Substitutions in a minibinder against a ribonuclease P protein

The surface this binder covers is an exposed stretch of beta sheet, with a helix along one side and a lysine-bearing loop at its edge. Its middle is aromatic and aliphatic, and its rim is mostly positively charged. It belongs to the protein component of ribonuclease P from a PVC group bacterium. The binder is a helical protein of 88 residues that meets it with helix 3, helix 4 and the loop between them. Every structure and every effect on binding described here is computed, and none is measured.

Target sequence: MSTRLPGAKYRSVFDSGRVLKGRLMSAWVVRKPDAGRQAGVVVSKKSFHDAVDRNRAKRIMREAFRLSVDQVPGDSDWVLVGRSSLRGKKVADVAAELRWMCGRC

Starting binder sequence: QNKKEKEEIKRILRSAKRRLRNGEMSPEEVFNVLVKKLNGVPGVDKEEIEMLRDLYEDMKDDDEDFSDEILKFVLEAFIKWLMKELSQ

Structure prediction before any mutation:
């Protein structure tokens, strides 16, 4: 099952979402009946100058979200924005922060 | 003093959102208004404004290939979110 947020749903998340600020990432999260445990990931060029680093950061955030789906509310959609502190971190680090966020949304 | 400034800024942002929606203002022009009008405003996080700018620019270049229409909606949502923050 795909956990990738379709482009058309980004507006709904930003328009109605709560902002959760973590150490490794910021998250916009919306709780709606038609949401489906999907996440978009964004990495700033200012924070990650090298395309290889940006692609790695995106992969780590996507994988952490996939591994956390059992803890993600079924009526939630997300946009995850990687912060510079994410550099050098592992999937497990991101999953731990996402778990913390899921308890607060 | 800050309350009066916040209300005037919200009026400007509301107008920018409307003009973006109506095609009277480009996304770049809207971003320039956000940066200009929110610079130095007490209680507004400059780092968060820069993050929103970077997010918008990164979405334009993302593998997802977001349409111009979707990007405009996202920018409208950013403006709405900022107006909500100014009301707190």
């Amino acid at each position: 099952m795909s956990t990738r947020l379709p482009g058309a749903k980004y507006r709904s998340v930003f328009d109605s979402g709560r902002v959760l600020k973590g150490r490794l990432m910021s998250a916009w999260v919306v709780r709606k009946p038609d949401a489906g445990r999907q996440a978009g990931v964004v990495v700033s060029k200012k924070s990650f100058h090298d395309a290889v680093d940006r692609n790695r950061a995106k992969r780590i955030m996507r994988e952490a979200f996939r591994l956390s789906v059992d803890q993600v509310p079924g009526d939630s959609d997300w946009v995850l924005v990687g912060r510079s502190s994410l550099r050098g971190k592992k999937v497990a680090d991101v999953a731990a922060e996402l778990r913390w966020m899921c308890g607060r949304c | 003093q800050n309350k009066k400034e916040k209300e005037e800024i919200k009026r400007i942002l509301r107008s920018a959102k409307r003009r973006l929606r109506n095609g009277e203002m480009s996304p770049e022009e809207v971003f320039n208004v956000l940066v200009k009008k929110l610079n130095g405003v007490p209680g507004v996080d400059k780092e968060e404004i820069e993050m929103l700018r970077d997010l918008y620019e990164d979405m334009k270049d993302d593998d997802e290939d977001f349409s111009d229409e979707i990007l405009k909606f996202v920018l409208e949502a950013f403006i709405k979110w900022l107006m909500k923050e100014l009301s707190q």

Each trial is built on, and compared with, the best sequence so far, which I call the working design.

Trial 1 is F66Y, in the binder loop between helices 3 and 4, and interaction with the target is predicted to be disfavoured. F66 rests against target G7 and Y10. Tyrosine adds only a hydroxyl, yet the binder can no longer be placed on the target with confidence. Possibly the tip of the ring has no room or partner for a polar group. F66 stays.

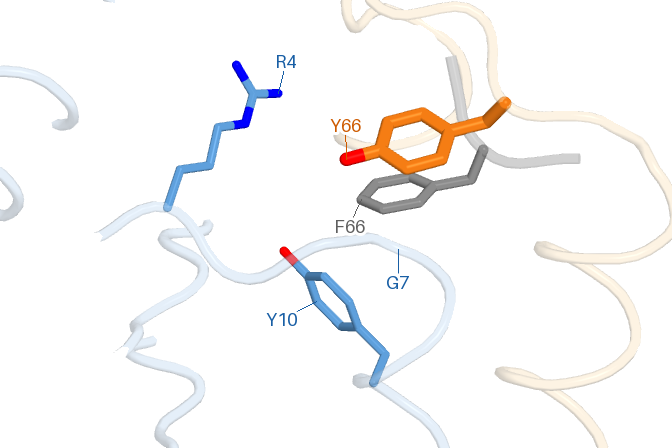
F66Y beside target R4, G7 and Y10, with the old side chain gray, the new one orange and target residues blue. Only one of the repeated predictions is pictured each time, with dashes for its possible hydrogen bonds; some don't hold up in repeat predictions, and the text doesn't count them.

Trial 2, F78Y in helix 4, makes predicted binding weaker. Binder F78 lies against target F14, one aromatic ring on another. The variant has no reliable bound structure to inspect, but a hydroxyl is costly to bury without a hydrogen bond, which could be the trouble here. The substitution is dropped.

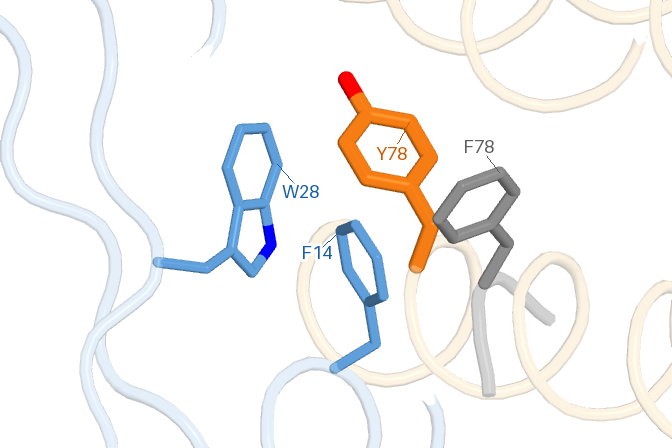
F78Y with target F14 and W28.

Trial 3 is F73W, also in helix 4, and it is a computed regression from the working design. Binder F73 leans on target R11, whose long side chain is a good surface for a flat ring. Tryptophan can pair with arginine too, so I suspect its extra bulk, though the complex becomes too uncertain to check. F73 is retained.

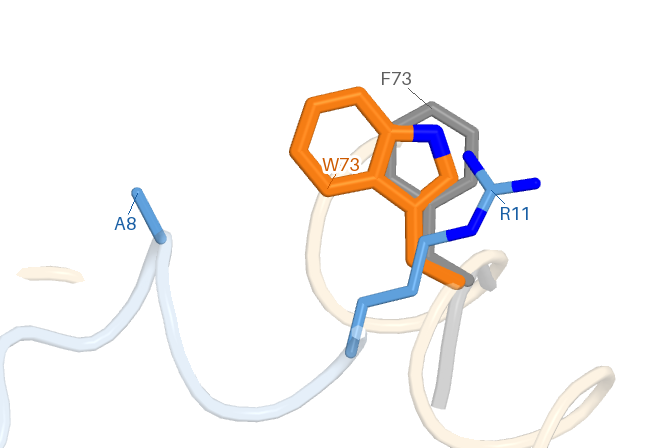
F73W with target A8 and R11.

Trial 4 combines M59V in helix 3 with E76D in helix 4, and predicted affinity goes down. Binder M59 reaches target Y10, while E76 has no lasting contact with the target. Valine is shorter than methionine, and both new residues are poorer helix formers than those they replace. With two changes and no trustworthy placement, neither can be singled out, and neither is kept.

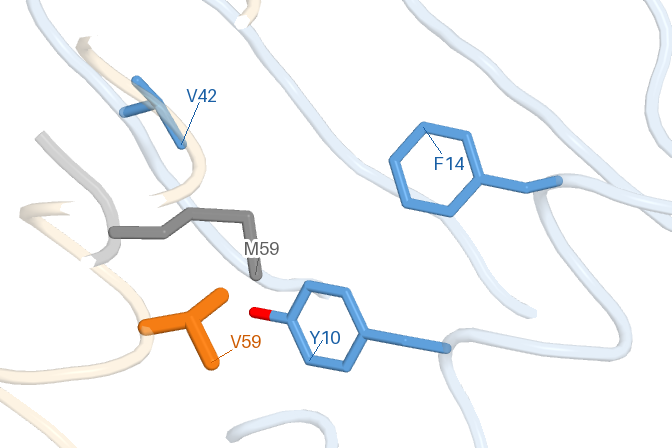
M59V with target Y10, F14 and V42.

Trial 5 pairs L55M in helix 3 with A77H in helix 4, and the modelled interaction is disfavoured. Binder L55 sits among target F14, V42 and V81, and A77 lies close against target F14 and D15. The variant finds no dependable binding position. Histidine may crowd a space suited to alanine, or flexible methionine may fill the leucine site less well. Both are discarded.

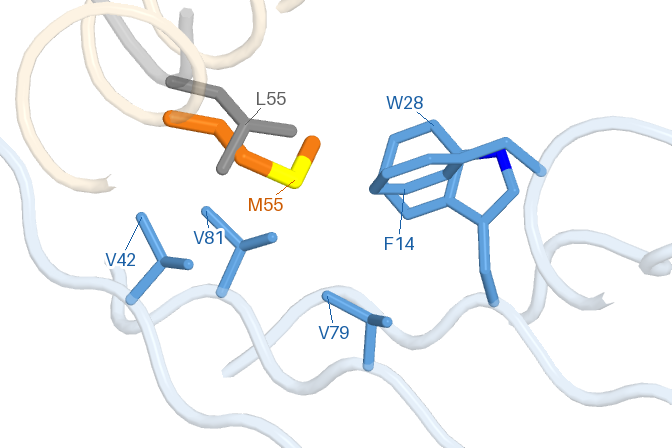
L55M with target F14, W28, V42, V79 and V81.

Trial 6, D58Y in helix 3, makes predicted binding much stronger. The aspartate only grazes target V42, V43 and K45. The tyrosine lays its ring on target V42 and hydrogen bonds to the backbone of target V41. That plausibly suits an exposed strand, which offers nonpolar side chains right next to polar backbone groups.

The binder also shifts on the target. Its E47 now meets target R83, and its D54 gains a hydrogen bond to target S47. Binder L52, A77 and F78 lose their packing against target W28, D15 and F14, respectively. Some of the benefit may therefore come from the new seating as a whole. D58Y enters the working design.

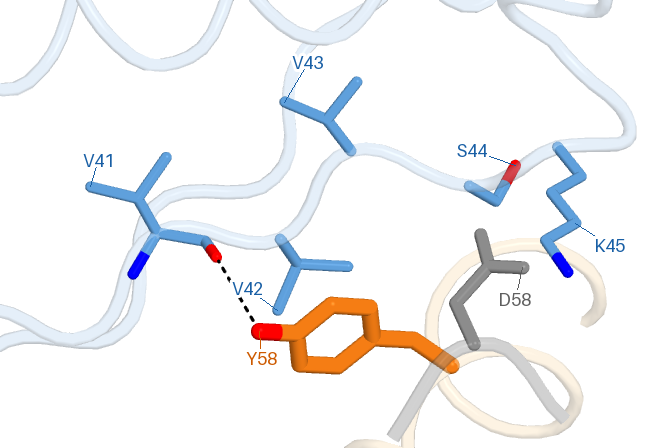
D58Y with target V41, V42, V43, S44 and K45.

Trial 7 is E48V in helix 3 plus K84R in helix 4, a large predicted regression. Binder E48 forms a salt bridge with target K21, which valine can only brush. Position 84 goes from no consistent contact to a faint approach to target D15 and G17. The lost charge pair is the likelier cause, although this trial does not isolate it. The pair is not carried forward.

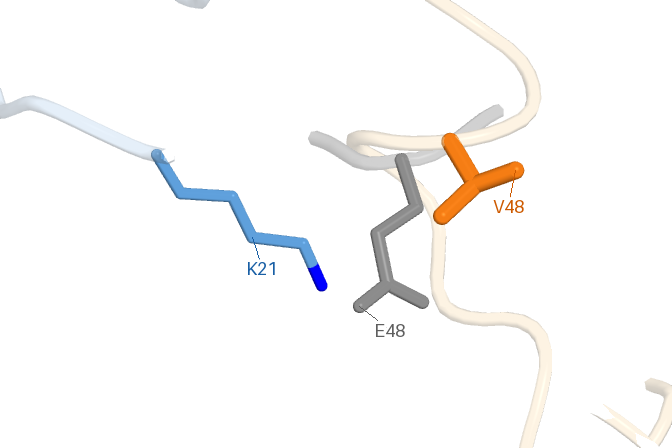
E48V with target K21.

Trial 8 puts F66I in the binder loop, and computed affinity falls sharply. F66 still covers target G7 and Y10 in the working design, whereas the isoleucine variant yields no convincing complex. Isoleucine is nonpolar and tyrosine is aromatic, so together with trial 1 this suggests that the site prefers a ring that is both flat and wholly nonpolar. F66 remains.

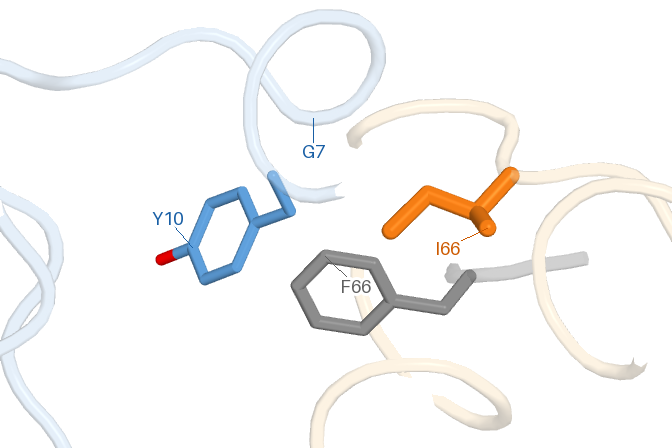
F66I with target G7 and Y10.

Trial 9 is D54L in helix 3, under which interaction is expected to be strongly disfavoured. Binder D54 nestles against target S44 and hydrogen bonds to both S44 and S47 in that loop. Leucine has a similar branched outline but cannot make either bond with its side chain, which may be why the binder's position becomes uncertain. The aspartate is kept.

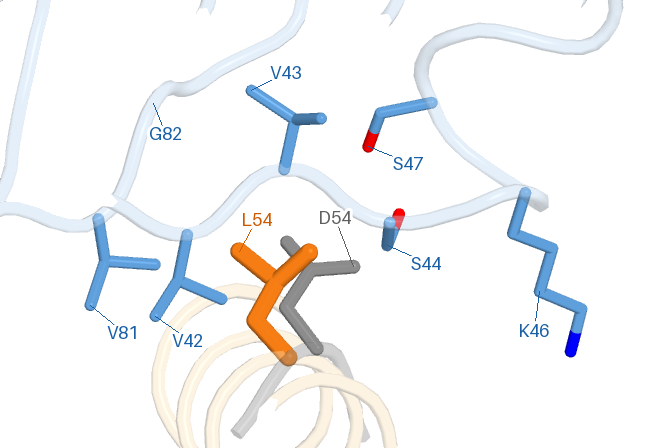
D54L with target S44, K46, S47 and nearby strand residues.

Trial 10, R53D with Y58V, both in helix 3, makes modelled binding far weaker. Binder R53 lies against target K46 despite their like charges, so an acid there looks reasonable on paper. Valine at 58, however, lacks the reach and the hydroxyl that tyrosine uses at target V41 and V42. No credible arrangement emerges, and any benefit of the charge reversal could be hidden by the loss of the tyrosine. Neither substitution survives.

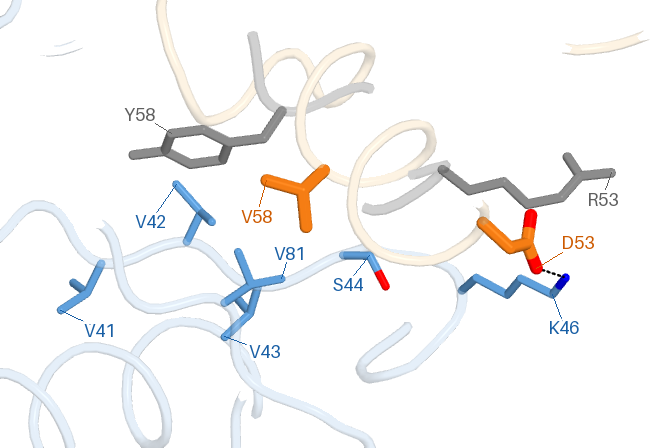
Y58V and R53D with target V41, V42, V43, S44, K46 and V81.

Trial 11 repeats F66Y, now with Y58 present, and it is a large computed regression. Once more, the phenylalanine's contacts with target G7 and Y10 give way to an unresolved complex. Seeing the same direction in two backgrounds strengthens the inference that the hydroxyl is unwelcome. The working design is unchanged.

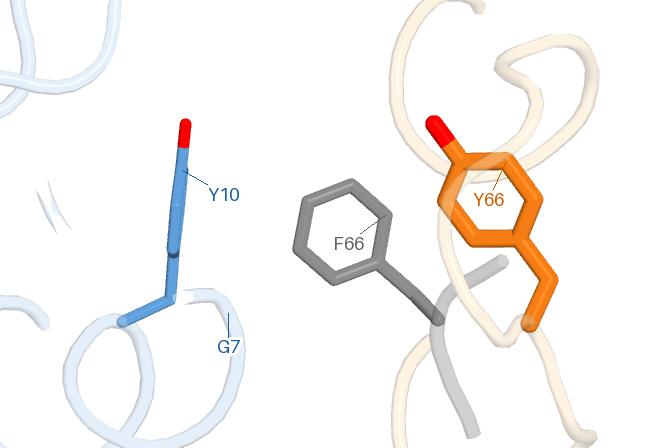
F66Y with target G7 and Y10.

Trial 12 combines R53E and Y58L in helix 3, and predicted affinity drops steeply. Glutamate could in principle pair with target K46, and leucine could cover some of target V42, but the binder is not placed well enough to show either. As in trial 10, the hydroxyl that bonds to the backbone of target V41 is gone. Both trials also remove binder R53 and its packing against K46, so the blame cannot be divided. Both substitutions are set aside.

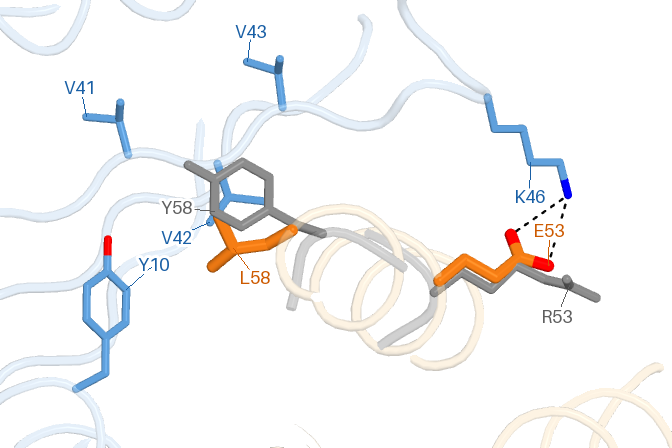
Y58L and R53E with target Y10, V41, V42, V43 and K46.

Trial 13 is L55E in helix 3, and interaction is predicted to be heavily disfavoured. In the working design, L55 touches target F14, W28, V42 and V81, the hydrophobic centre of the site. Glutamate would have to shed its water there with no countercharge among those residues, a likely reason that the variant has no settled binding mode. L55 stays.

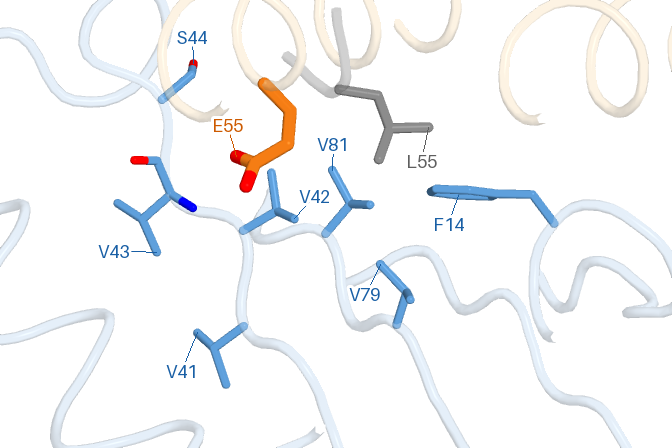
L55E laid onto the earlier design's pose, with target residues including F14, V42, V79 and V81.

Trial 14, E76L with K84R, both in helix 4, makes predicted binding stronger. Neither position holds a steady contact with the target before or after. The one gain is elsewhere, a salt bridge from binder D63 to target K45, so the local contacts do not explain the result. An indirect effect on the helix or the preceding loop is possible. K84R also appears in trial 7, but neither substitution has been tested alone. Both join the working design.

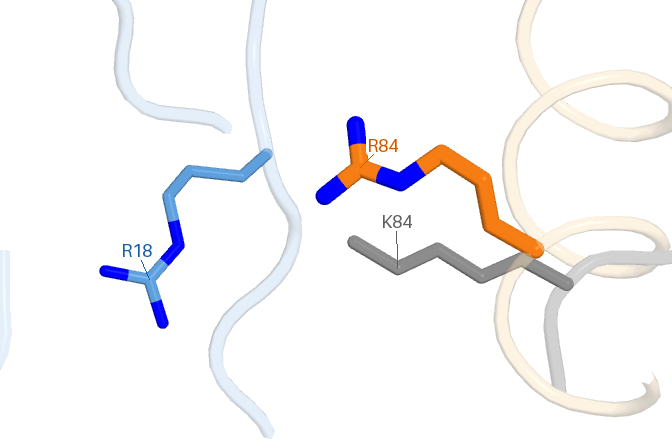
K84R with target R18.

Trial 15 is A77G in helix 4, a predicted improvement on the working design. The alanine methyl presses on target F14 and W28, while glycine hardly reaches them. Elsewhere, binder Y58 gains packing against target K58, and binder W81 loses its contact with target K21. Glycine usually costs helix stability, but removing the methyl may let the binder settle more comfortably against the two rings. That would also fit trial 5, with the larger histidine here, though that trial has a second substitution. A77G is carried forward.

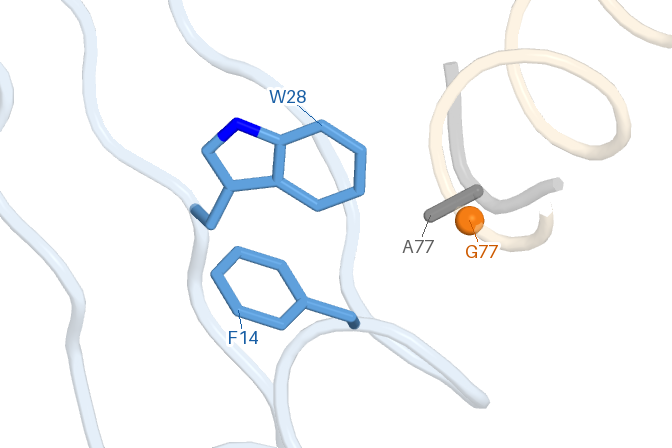
A77G with target F14 and W28.

Trial 16 pairs L34V in helix 2 with F78L in helix 4, and computed affinity goes far down. Position 34 has no regular contact with the target in either form. Binder F78 only skims target W28, whereas L78 packs against target F14, and the binder moves. Its F66 gains packing on target G7, its V74 meets target Y10, and its F73 forms a backbone hydrogen bond with target R11. In exchange, binder D45 loses its salt bridge to target K21, and binder E47 and M51 lose their packing on target R83 and V19, respectively. The smaller side chains may alter how the binder's own helices fit together, trading better contacts for poorer ones. Neither is adopted.

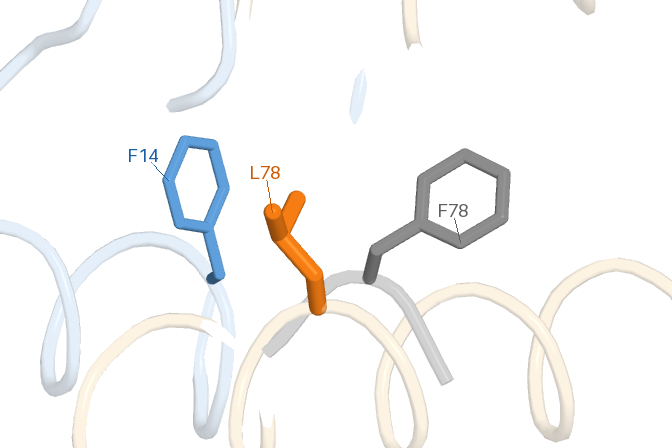
F78L with target F14, the old binder laid onto the new pose.

The best design overall is the one from trial 15, carrying D58Y, E76L, A77G and K84R. It is predicted to bind far better than the starting sequence, and its interface is modelled with confidence.

Final binder sequence: QNKKEKEEIKRILRSAKRRLRNGEMSPEEVFNVLVKKLNGVPGVDKEEIEMLRDLYEYMKDDDEDFSDEILKFVLLGFIKWLMRELSQ

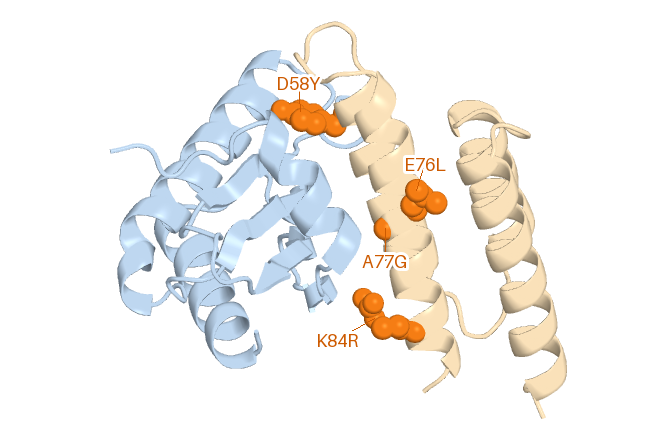
The whole final complex, with the target pale blue, the binder pale orange and side chains that differ from the start as orange spheres.

For this target, the predictions favour a nonpolar centre carried by helix 3. Leucine at binder position 55 fills the patch formed by target F14, W28, V42 and V81, flanked by binder M51 and M59. Position 58 does best with tyrosine, which covers target V42, V43 and K58 while hydrogen bonding to the backbone of target V41. Along the target's helix, phenylalanine is preferred at binder positions 66 and 73, against target Y10 and R11, with binder I70 and V74 covering target F14. Position 77 does best with glycine, and F78 is worth keeping although it makes little direct contact.

Around that centre, the predictions favour acidic side chains with specific partners. Binder D54 bonds to target S44 and S47, binder D45 and E48 pair with target K21, and binder E47 pairs with target R83. In the binder's loop, D61 and D63 meet target K45, and E64 meets target K58. Off the interface, binder L76 and R84 are favoured as a pair. The changes to avoid are a charge at 55, an added hydroxyl at 66 or 78, a branched aliphatic residue at 66, a larger ring at 73 and a nonpolar replacement at 54. On the less direct evidence of paired substitutions, also avoid removing the acid at 48, adding bulk at 77, or exchanging the tyrosine at 58 for a shorter aliphatic side chain.